User: A tryptophan sits on a strand at this site on CutA, the divalent-cation tolerance protein from Nitrobacteraceae. How does an antibody Fv meet it and the surrounding surface?

Target: MDQGEACVVMVTAPNKEEAERLAVATLEARLAACVQIQAITSHYWWDGKITSDAEQLLLFKTLPTKFAALRDLITSLHSYDTPEIIQLPVTAGAEKYLGWIRRETGA

Starting design: VH: QVQLVQSGAEVKKPGASVKVSCKGSGYTSKTIVIHWVRQAPGQRLEWIGEILVSVSMAKYNQKFKGRVTLTVDISASTAYMELSSLRSEDTAVYYCARNLEKRASVPDIWGQGTLVTVSS VL: DVVMTQSPLSLPVTPGEPASISCRSSQSLLPPKYKIRLNWYLQKPGQSPQLLIYGASKRASGVPDRFSGSGSGTDFTLKISRVEAEDVGVYYCMQSNYDPPTFGQGTKVEIK

Backbone model:
């Protein structure tokens, strides 16, 4: 089953206001069909220490062909110097949902 | 060159509202943020708020929340700041400023300023 | 609000000599992962502010290389390696790491 045209892009943001700004801006640009936002706690290495922050995880439902433009828009608006922006392939999905992603991103 | 042109000086009475315009170009870009900043006589610059033009999403300095409204007309390439319930301490030069691409948090190109005088 | 404190507030200079302006924030501008969002502006007499430095140390397009910025945390510096007559005006630092963005008081640079 060839479902590889869709992807999920994971992004973290420092707070809900920035997360919502990123979500709405990217949806308006048609770079994603859906953006889900979830509060998370992150643990990571920083300056030789294990650090933790409350953050927001964004999941973008989009196409691989949109990734470069999506990454660039997010980077331009993002407050982090090196934001998490990673793409995960969708290997299978419900056909109507995948079709909706293509339509809303202009594919 | 990129240029921001603001509306002319205004004289207002306490309790009135003022709406300052900021006409530019390139407002179809998805990364443009218009910042609003004021400078009262002899005082430091004070950030009022900003608006992400592509989606009309505004963020305000809480000091002005409830009195300030930021809007944009993308087709006219014009941003607006409306300040209501004016007081004499709102007398200031009001600036709009925008980023250059990729640096949304950095006011870079500034309008010429609009003097708003509030007097009884 | 984060308070930005500039010193000196007045800086008479001799053309050709170096000048240095300090900006101190009441909170560190370097929390983990964030860009440093510290800018320097020059407001020449009768003009609107113009951007000189962003990100504490990066020169804006068209800004002469005699202007440089440095610093991190709470202490930031703008240096002018050789002051020219056109450099007179009021210099402001601005932080936007914390909401609301805030400006320093200004440093008036004038020729002796």
């Amino acid at each position: 089953m060839d479902q590889g045209e869709a992807c999920v892009v994971m992004v973290t943001a420092p707070n809900k206001e920035e997360a919502e700004r990123l979500a709405v801006a990217t949806l308006e640009a048609r770079l994603a069909a859906c953006v889900q936002i979830q509060a998370i706690t992150s643990h990571y290495w920083w300056d030789g220490k294990i650090t933790s922050d409350a953050e927001q995880l964004l999941l973008f439902k989009t196409l691989p062909t949109k990734f470069a433009a999506l990454r660039d828009l997010i980077t331009s608006l993002h407050s982090y110097d090196t934001p998490e922006i990673i793409q995960l392939p969708v290997t299978a999905g419900a056909e109507k949902y995948l079709g909706w992603i293509r339509r809303e991103t202009g594919a | 060159q990129v240029q921001l042109v603001q509306s002319g000086a205004e004289v207002k009475k306490p309790g009135a509202s003022v709406k300052v315009s900021c006409k530019g170009s390139g407002y179809t870009s998805k990364t443009i943020v218009i910042h609003w900043v004021r400078q009262a006589p002899g005082q430091r610059l004070e950030w009022i708020g900003e608006i992400l033009v592509s989606v009309s999403m505004a963020k305000y300095n809480q000091k002005f929340k409830g009195r300030v409204t930021l809007t944009v007309d993308i087709s006219a390439s014009t941003a607006y700041m409306e300040l209501s319930s004016l007081r004499s301490e709102d007398t200031a030069v009001y600036y709009c400023a925008r980023n250059l691409e990729k640096r949304a948090s950095v006011p870079d190109i500034w309008g010429q300023g609009t003097l708003v005088t509030v007097s009884s | 609000d984060v308070v930005m404190t500039q010193s000196p507030l007045s800086l008479p200079v001799t053309p050709g000599e170096p000048a240095s302006i300090s900006c101190r924030s009441s909170q560190s501008l370097l929390p983990p992962k964030y860009k440093i969002r510290l800018n320097w502006y020059l407001q020449k007499p009768g003009q609107s502010p113009q951007l000189l430095i962003y990100g504490a140390s990066k020169r804006a397009s068209g800004v002469p290389d005699r202007f440089s910025g440095s610093g991190s945390g709470t202490d930031f510096t703008l240096k002018i390696s050789r002051v020219e007559a056109e450099d007179v005006g009021v210099y402001y630092c601005m932080q936007s790491n914390y909401d609301p963005p805030t400006f320093g008081q200004g440093t008036k640079v004038e020729i002796k």

Advisor: Every structure and binding outcome here is computed, and none is measured. Numbering is sequential along each chain, and binder residues are marked VH or VL.

The tryptophan is target W46. VL P32 and K33, in CDR-L1, rest against it and target Y44, and VL K33 forms salt bridges with target D53 and E55. VL Y34 and K35 lie along the target loop around S79 and Y80. CDR-H2 covers a helical patch, where VH E50 pairs with target R21.

User: True or false: K to E at position 33 of VL strengthens predicted binding.

Advisor: False; predicted binding gets far weaker, and the variant has no reliable pose. The lysine lies against target Y44, W46 and Y80 and reaches the acidic D53 and E55. Glutamate probably turns that attraction into repulsion.

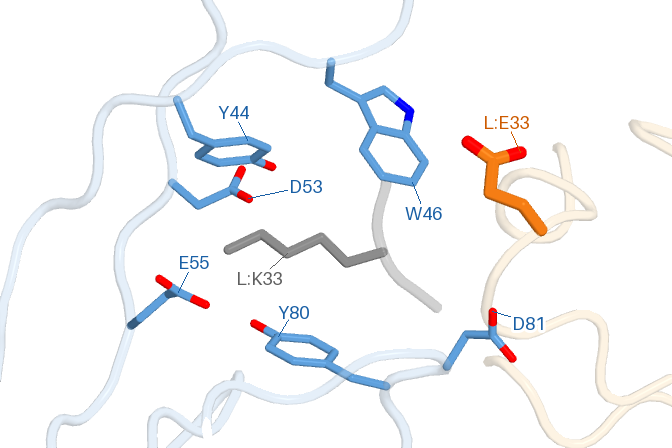
K to E at VL position 33, overlaid on the earlier pose, with the old side chain gray, the new one orange and target residues including W46, D53 and E55 blue. Throughout, dashed lines are the polar contacts of just the one model drawn; some don't hold up in repeat predictions, and the text doesn't count them.

User: Quick check on S to K at position 54 and V to W at position 55 of VH: gain, loss, or wash?

Advisor: A large predicted loss, with no dependable pose. Beforehand, VH S54 grazes target E28, and VH V55 sits against target V24 and E28. Tryptophan may be too bulky against that helix, though this step cannot separate the mutations.

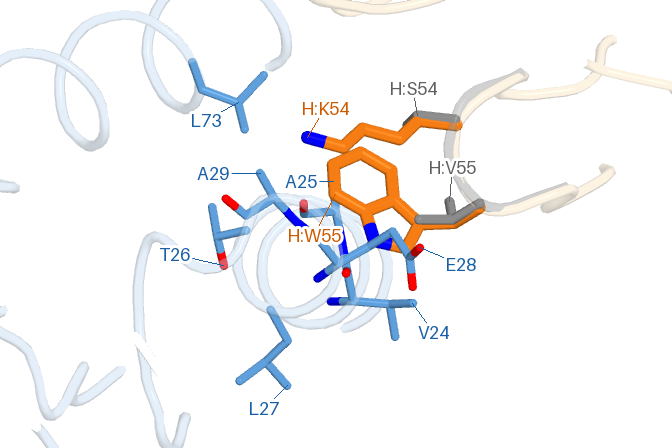
S to K at VH position 54 and V to W at 55, overlaid on the earlier pose near target V24 and E28.

User: Is the interaction likely to be reinforced by K to S at position 59 of VH with K to I at position 33 of VL?

Advisor: No, it is predicted to be badly undermined, and the binder's placement becomes uncertain. VH K59 touches target E17 but sits near the like-charged R21, so replacing it could cut either way. Isoleucine cannot make the salt bridges of VL K33, a plausible cost.

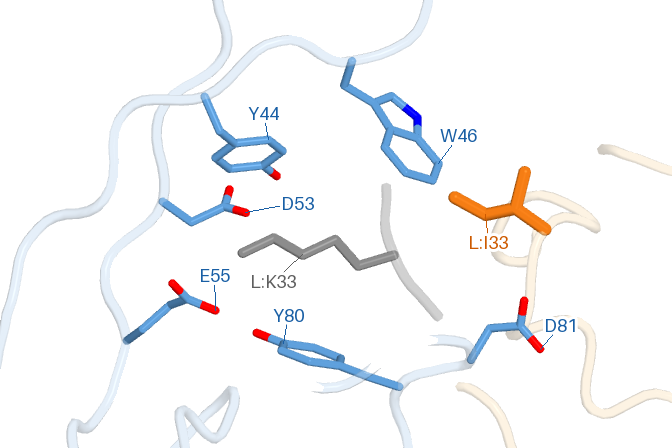
K to I at VL position 33, overlaid on the earlier pose near target Y44, W46, D53 and E55.

User: True or false: V to I at position 33 and V to K at position 55 of VH strengthen binding.

Advisor: False; computed binding is far weaker, again without a trustworthy pose. VH V33 only brushes target R21, while VH V55 rests on target V24 and E28. Lysine might seem to suit that glutamate, but both steps replacing VH V55 fare badly, suggesting a preference for something compact and nonpolar. Neither isolates it.

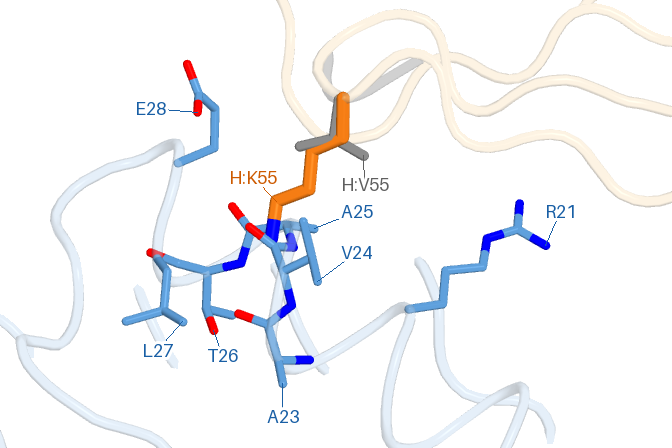
V to K at VH position 55, overlaid on the earlier pose near target V24 and E28.

User: A to G at position 104 of VH with D to F at position 99 of VL: gain, loss, or wash?

Advisor: A predicted loss, so the start remains the best design so far. VH A104 skims target S76 and L77, and glycine skims only S76. Replacing VL D99 removes a negative charge near target E17, but phenylalanine finds no lasting partner. VH V55 gains contact with target A25. These contacts do not clearly explain the loss.

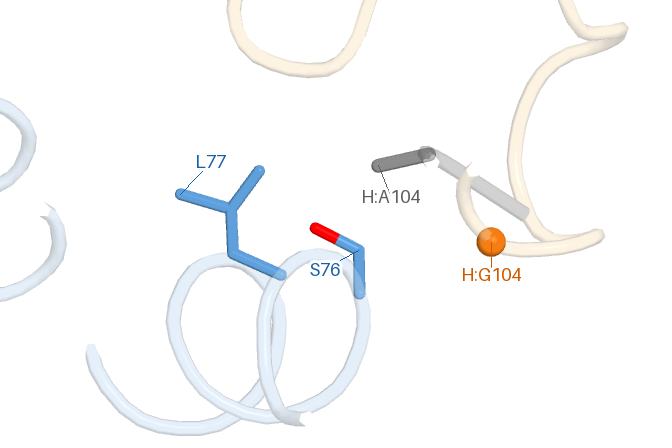
A to G at VH position 104, with target S76 and L77.

User: Is R to D at position 103 of VH likely to reinforce the interaction?

Advisor: Yes, it is predicted to, and the mutation is carried forward. The arginine has no stable contact, and the aspartate merely grazes target S76, so the effect is probably indirect. VH I32 now meets target L73 and L77, and VH S54 meets target E28. In exchange, VH K30, L52 and M57 lose their packing with target A29, L77 and R21, respectively.

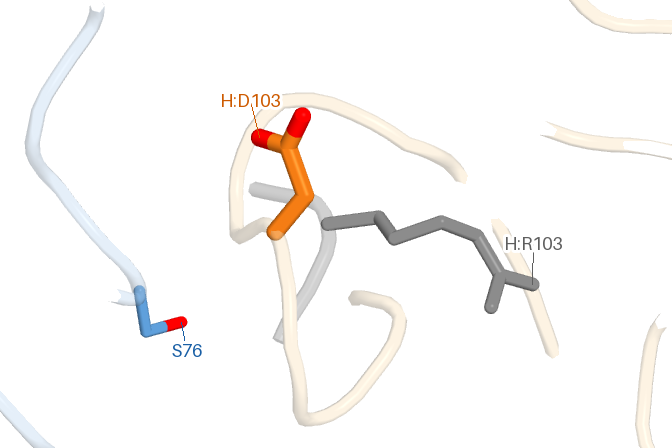
R to D at VH position 103, with target S76.

User: True or false: I to L at position 32 and A to L at position 104 of VH improve on that design.

Advisor: False; modelled binding weakens. In the best design so far, VH I32 touches target L73 and L77, and the VH A104 backbone hydrogen-bonds to target S76. VH L32 loses that packing, while VH L104 rests on target S76 and L77 without the hydrogen bonds. VH E101 also loses its bond to target S76. Either mutation could be responsible.

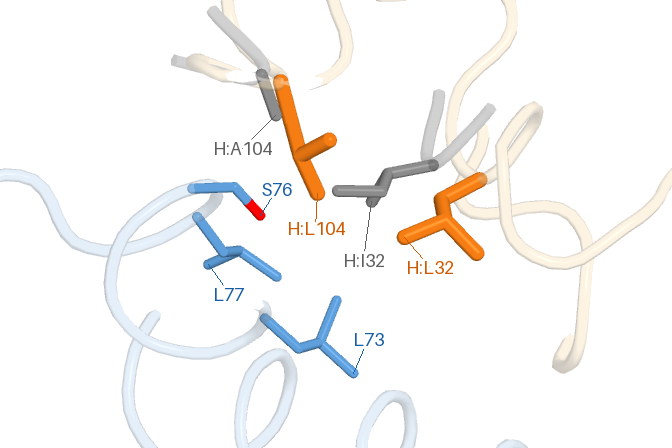
I to L at VH position 32 and A to L at 104, with target L73, S76 and L77.

User: Quick check on K to Y at position 33 of VL: gain, loss, or wash?

Advisor: A computed loss. Tyrosine keeps the packing against target Y44, W46 and Y80 and the backbone bond with target D81. It gives up the salt bridges to target D53 and E55 and a hydrogen bond to target Y44. Aromatic packing apparently cannot replace the charged tip.

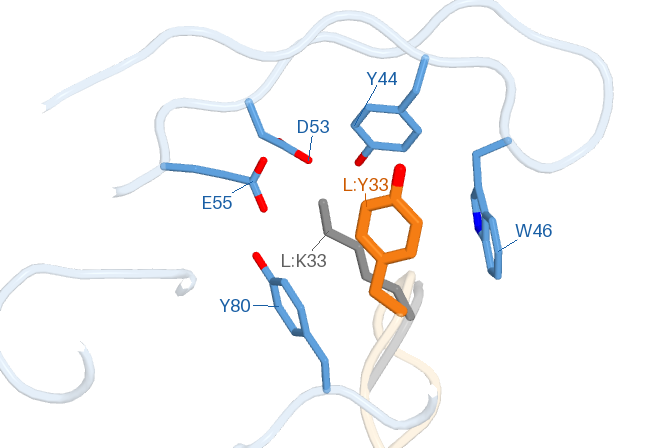
K to Y at VL position 33, with target Y44, W46, D53, E55 and Y80.

User: Is the interaction likely to be reinforced by M to H at position 57 of VH with K to F at position 33 of VL?

Advisor: No, it is expected to be undermined. Histidine loses the contact VH M57 makes with target V24. VL F33 still touches target Y44 and Y80, but lacks the salt bridges, the hydrogen bond to Y44 and the contact with W46. Both mutations may contribute.

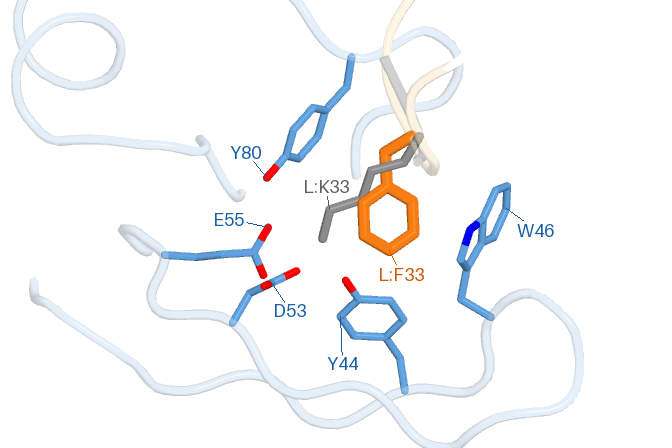
K to F at VL position 33, with target Y44, W46, D53, E55 and Y80.

User: True or false: K to P at position 30 and A to G at position 104 of VH strengthen binding.

Advisor: True, predicted binding improves, and both are carried forward. VH K30 has no lasting contact by now, whereas proline settles against the nonpolar target A29 and L73. VH G104 keeps a backbone bond with target S76 but leaves L77. VH L52 and M57 regain target L77 and R21, as VH I32 and S54 lose their packing. Proline's fit is a tempting explanation, since the same glycine also appears in a losing pair, but neither is tested alone.

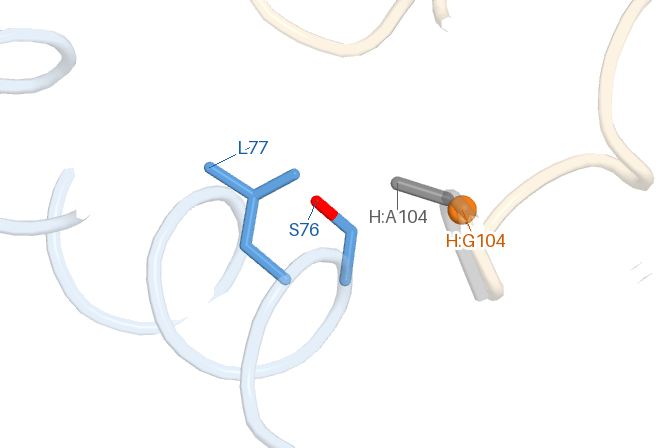
A to G at VH position 104, with target S76 and L77.

User: E to L at position 50 of VH: gain, loss, or wash?

Advisor: A large predicted loss. The glutamate forms a salt bridge with target R21, which leucine hardly reaches. VH L52 also slips off target R21, and VH V55 shifts from target V24 to A29. The charge pair probably holds CDR-H2 in register on the helix.

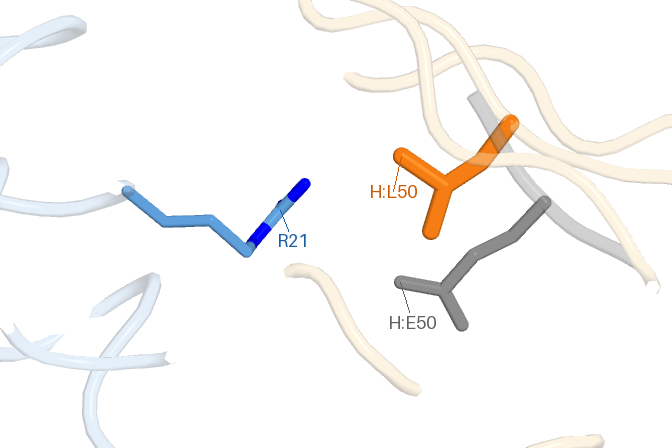
E to L at VH position 50, with target R21.

User: Are K to R at position 33 and Y to R at position 34 of VL likely to reinforce the interaction?

Advisor: No, the prediction is weaker binding. VL R33 keeps the lysine's aromatic neighbours and its salt bridge to target E55. VL R34 touches target P14, S79 and Y80, as the tyrosine does. The contacts leave this result unexplained.

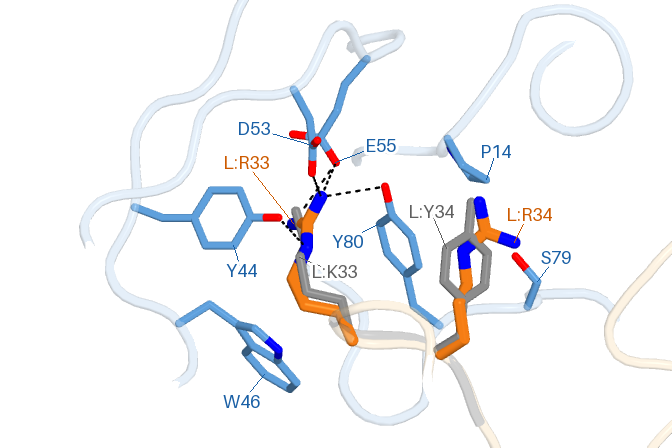
K to R at VL position 33 and Y to R at 34, with target residues including P14, W46, E55 and Y80.

User: True or false: K to L at position 102 and D to T at position 103 of VH strengthen binding.

Advisor: False; computed binding gets weaker. Both old residues brush target S76, and neither replacement holds a contact. VH G104 loses its backbone bond to target S76, although VL K33 gains a hydrogen bond to target Y44. The pair may alter how CDR-H3 presents its backbone.

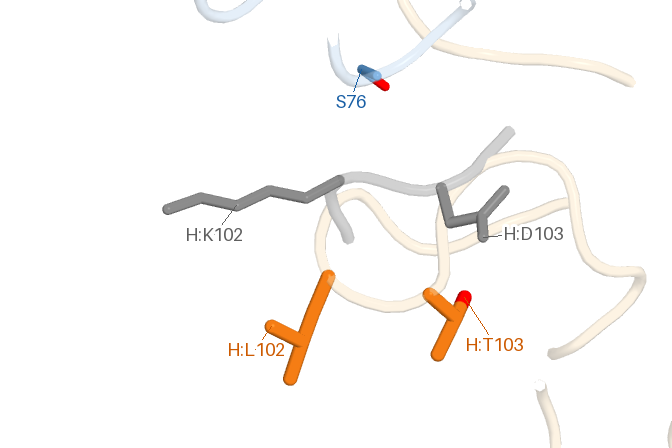
K to L at VH position 102 and D to T at 103, with target S76.

User: Quick check on Y to G at position 34 of VL: gain, loss, or wash?

Advisor: A large modelled loss. The tyrosine lies against target P14, S79 and Y80, while glycine only skims S79, Y80 and D81. Across the interface, VH L52 trades target R21 and L77 for L73. Removing the ring probably leaves a gap and loosens CDR-L1, letting the binder shift.

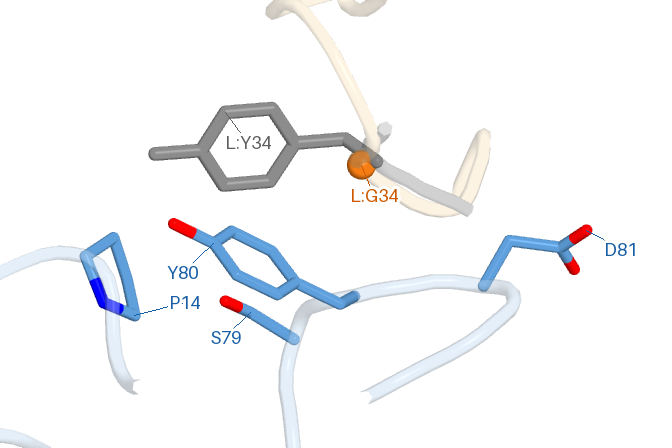
Y to G at VL position 34, with target P14, S79, Y80 and D81.

User: Is P to L at position 31 of VL likely to reinforce the interaction?

Advisor: Yes, predicted binding is stronger, and the mutation is kept. The proline makes no stable contact, and leucine just grazes target W46. However, VL L30 gains packing with target W46 and VL P32 with target Y44, while VL K33 leaves target W46. Removing a rigid proline may let the loop settle better over these rings.

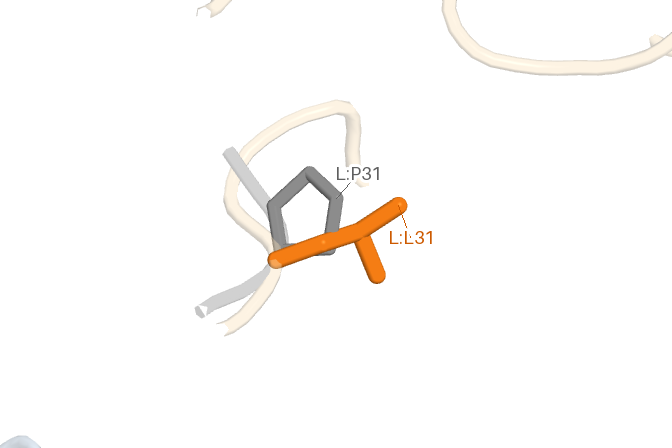
P to L at VL position 31, with no target residue near enough to be drawn.

User: Which design ranks highest overall?

Advisor: The one combining K to P at position 30, R to D at position 103 and A to G at position 104 of VH with P to L at position 31 of VL. Its predicted binding is far better than the start's, and its interface is modelled with confidence.

Final design: VH: QVQLVQSGAEVKKPGASVKVSCKGSGYTSPTIVIHWVRQAPGQRLEWIGEILVSVSMAKYNQKFKGRVTLTVDISASTAYMELSSLRSEDTAVYYCARNLEKDGSVPDIWGQGTLVTVSS VL: DVVMTQSPLSLPVTPGEPASISCRSSQSLLLPKYKIRLNWYLQKPGQSPQLLIYGASKRASGVPDRFSGSGSGTDFTLKISRVEAEDVGVYYCMQSNYDPPTFGQGTKVEIK

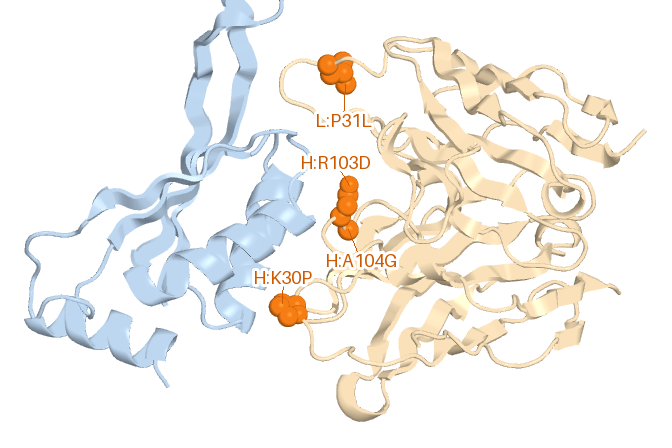
The whole final complex, with the target pale blue, the binder pale orange and the side chains that differ from the start as orange spheres.

User: What does this target want from a binder?

Advisor: The predictions favor three anchors, each supported by a single mutation. Lysine at VL 33 crosses target Y44 and Y80 to reach E55. Tyrosine at VL 34 fills the space by target P14, S79 and Y80. Glutamate at VH 50 pairs with target R21. Leucine at VL 31 and aspartate at VH 103 are also favored, apparently for how they position other residues.

The evidence is less direct for nonpolar side chains at VH 30, 52, 55 and 57 against the target's helices, and for backbone hydrogen bonds from VH G104 to target S76 and from VL K33 and K35 to target D81 and S79.

The predictions argue against an acidic or uncharged residue at VL 33, stripping the ring from VL 34, or removing the charge at VH 50. More tentatively, because those mutations come in pairs, they also disfavor arginines at both VL 33 and 34, a bulky or charged residue at VH 55, and leucine at VH 104.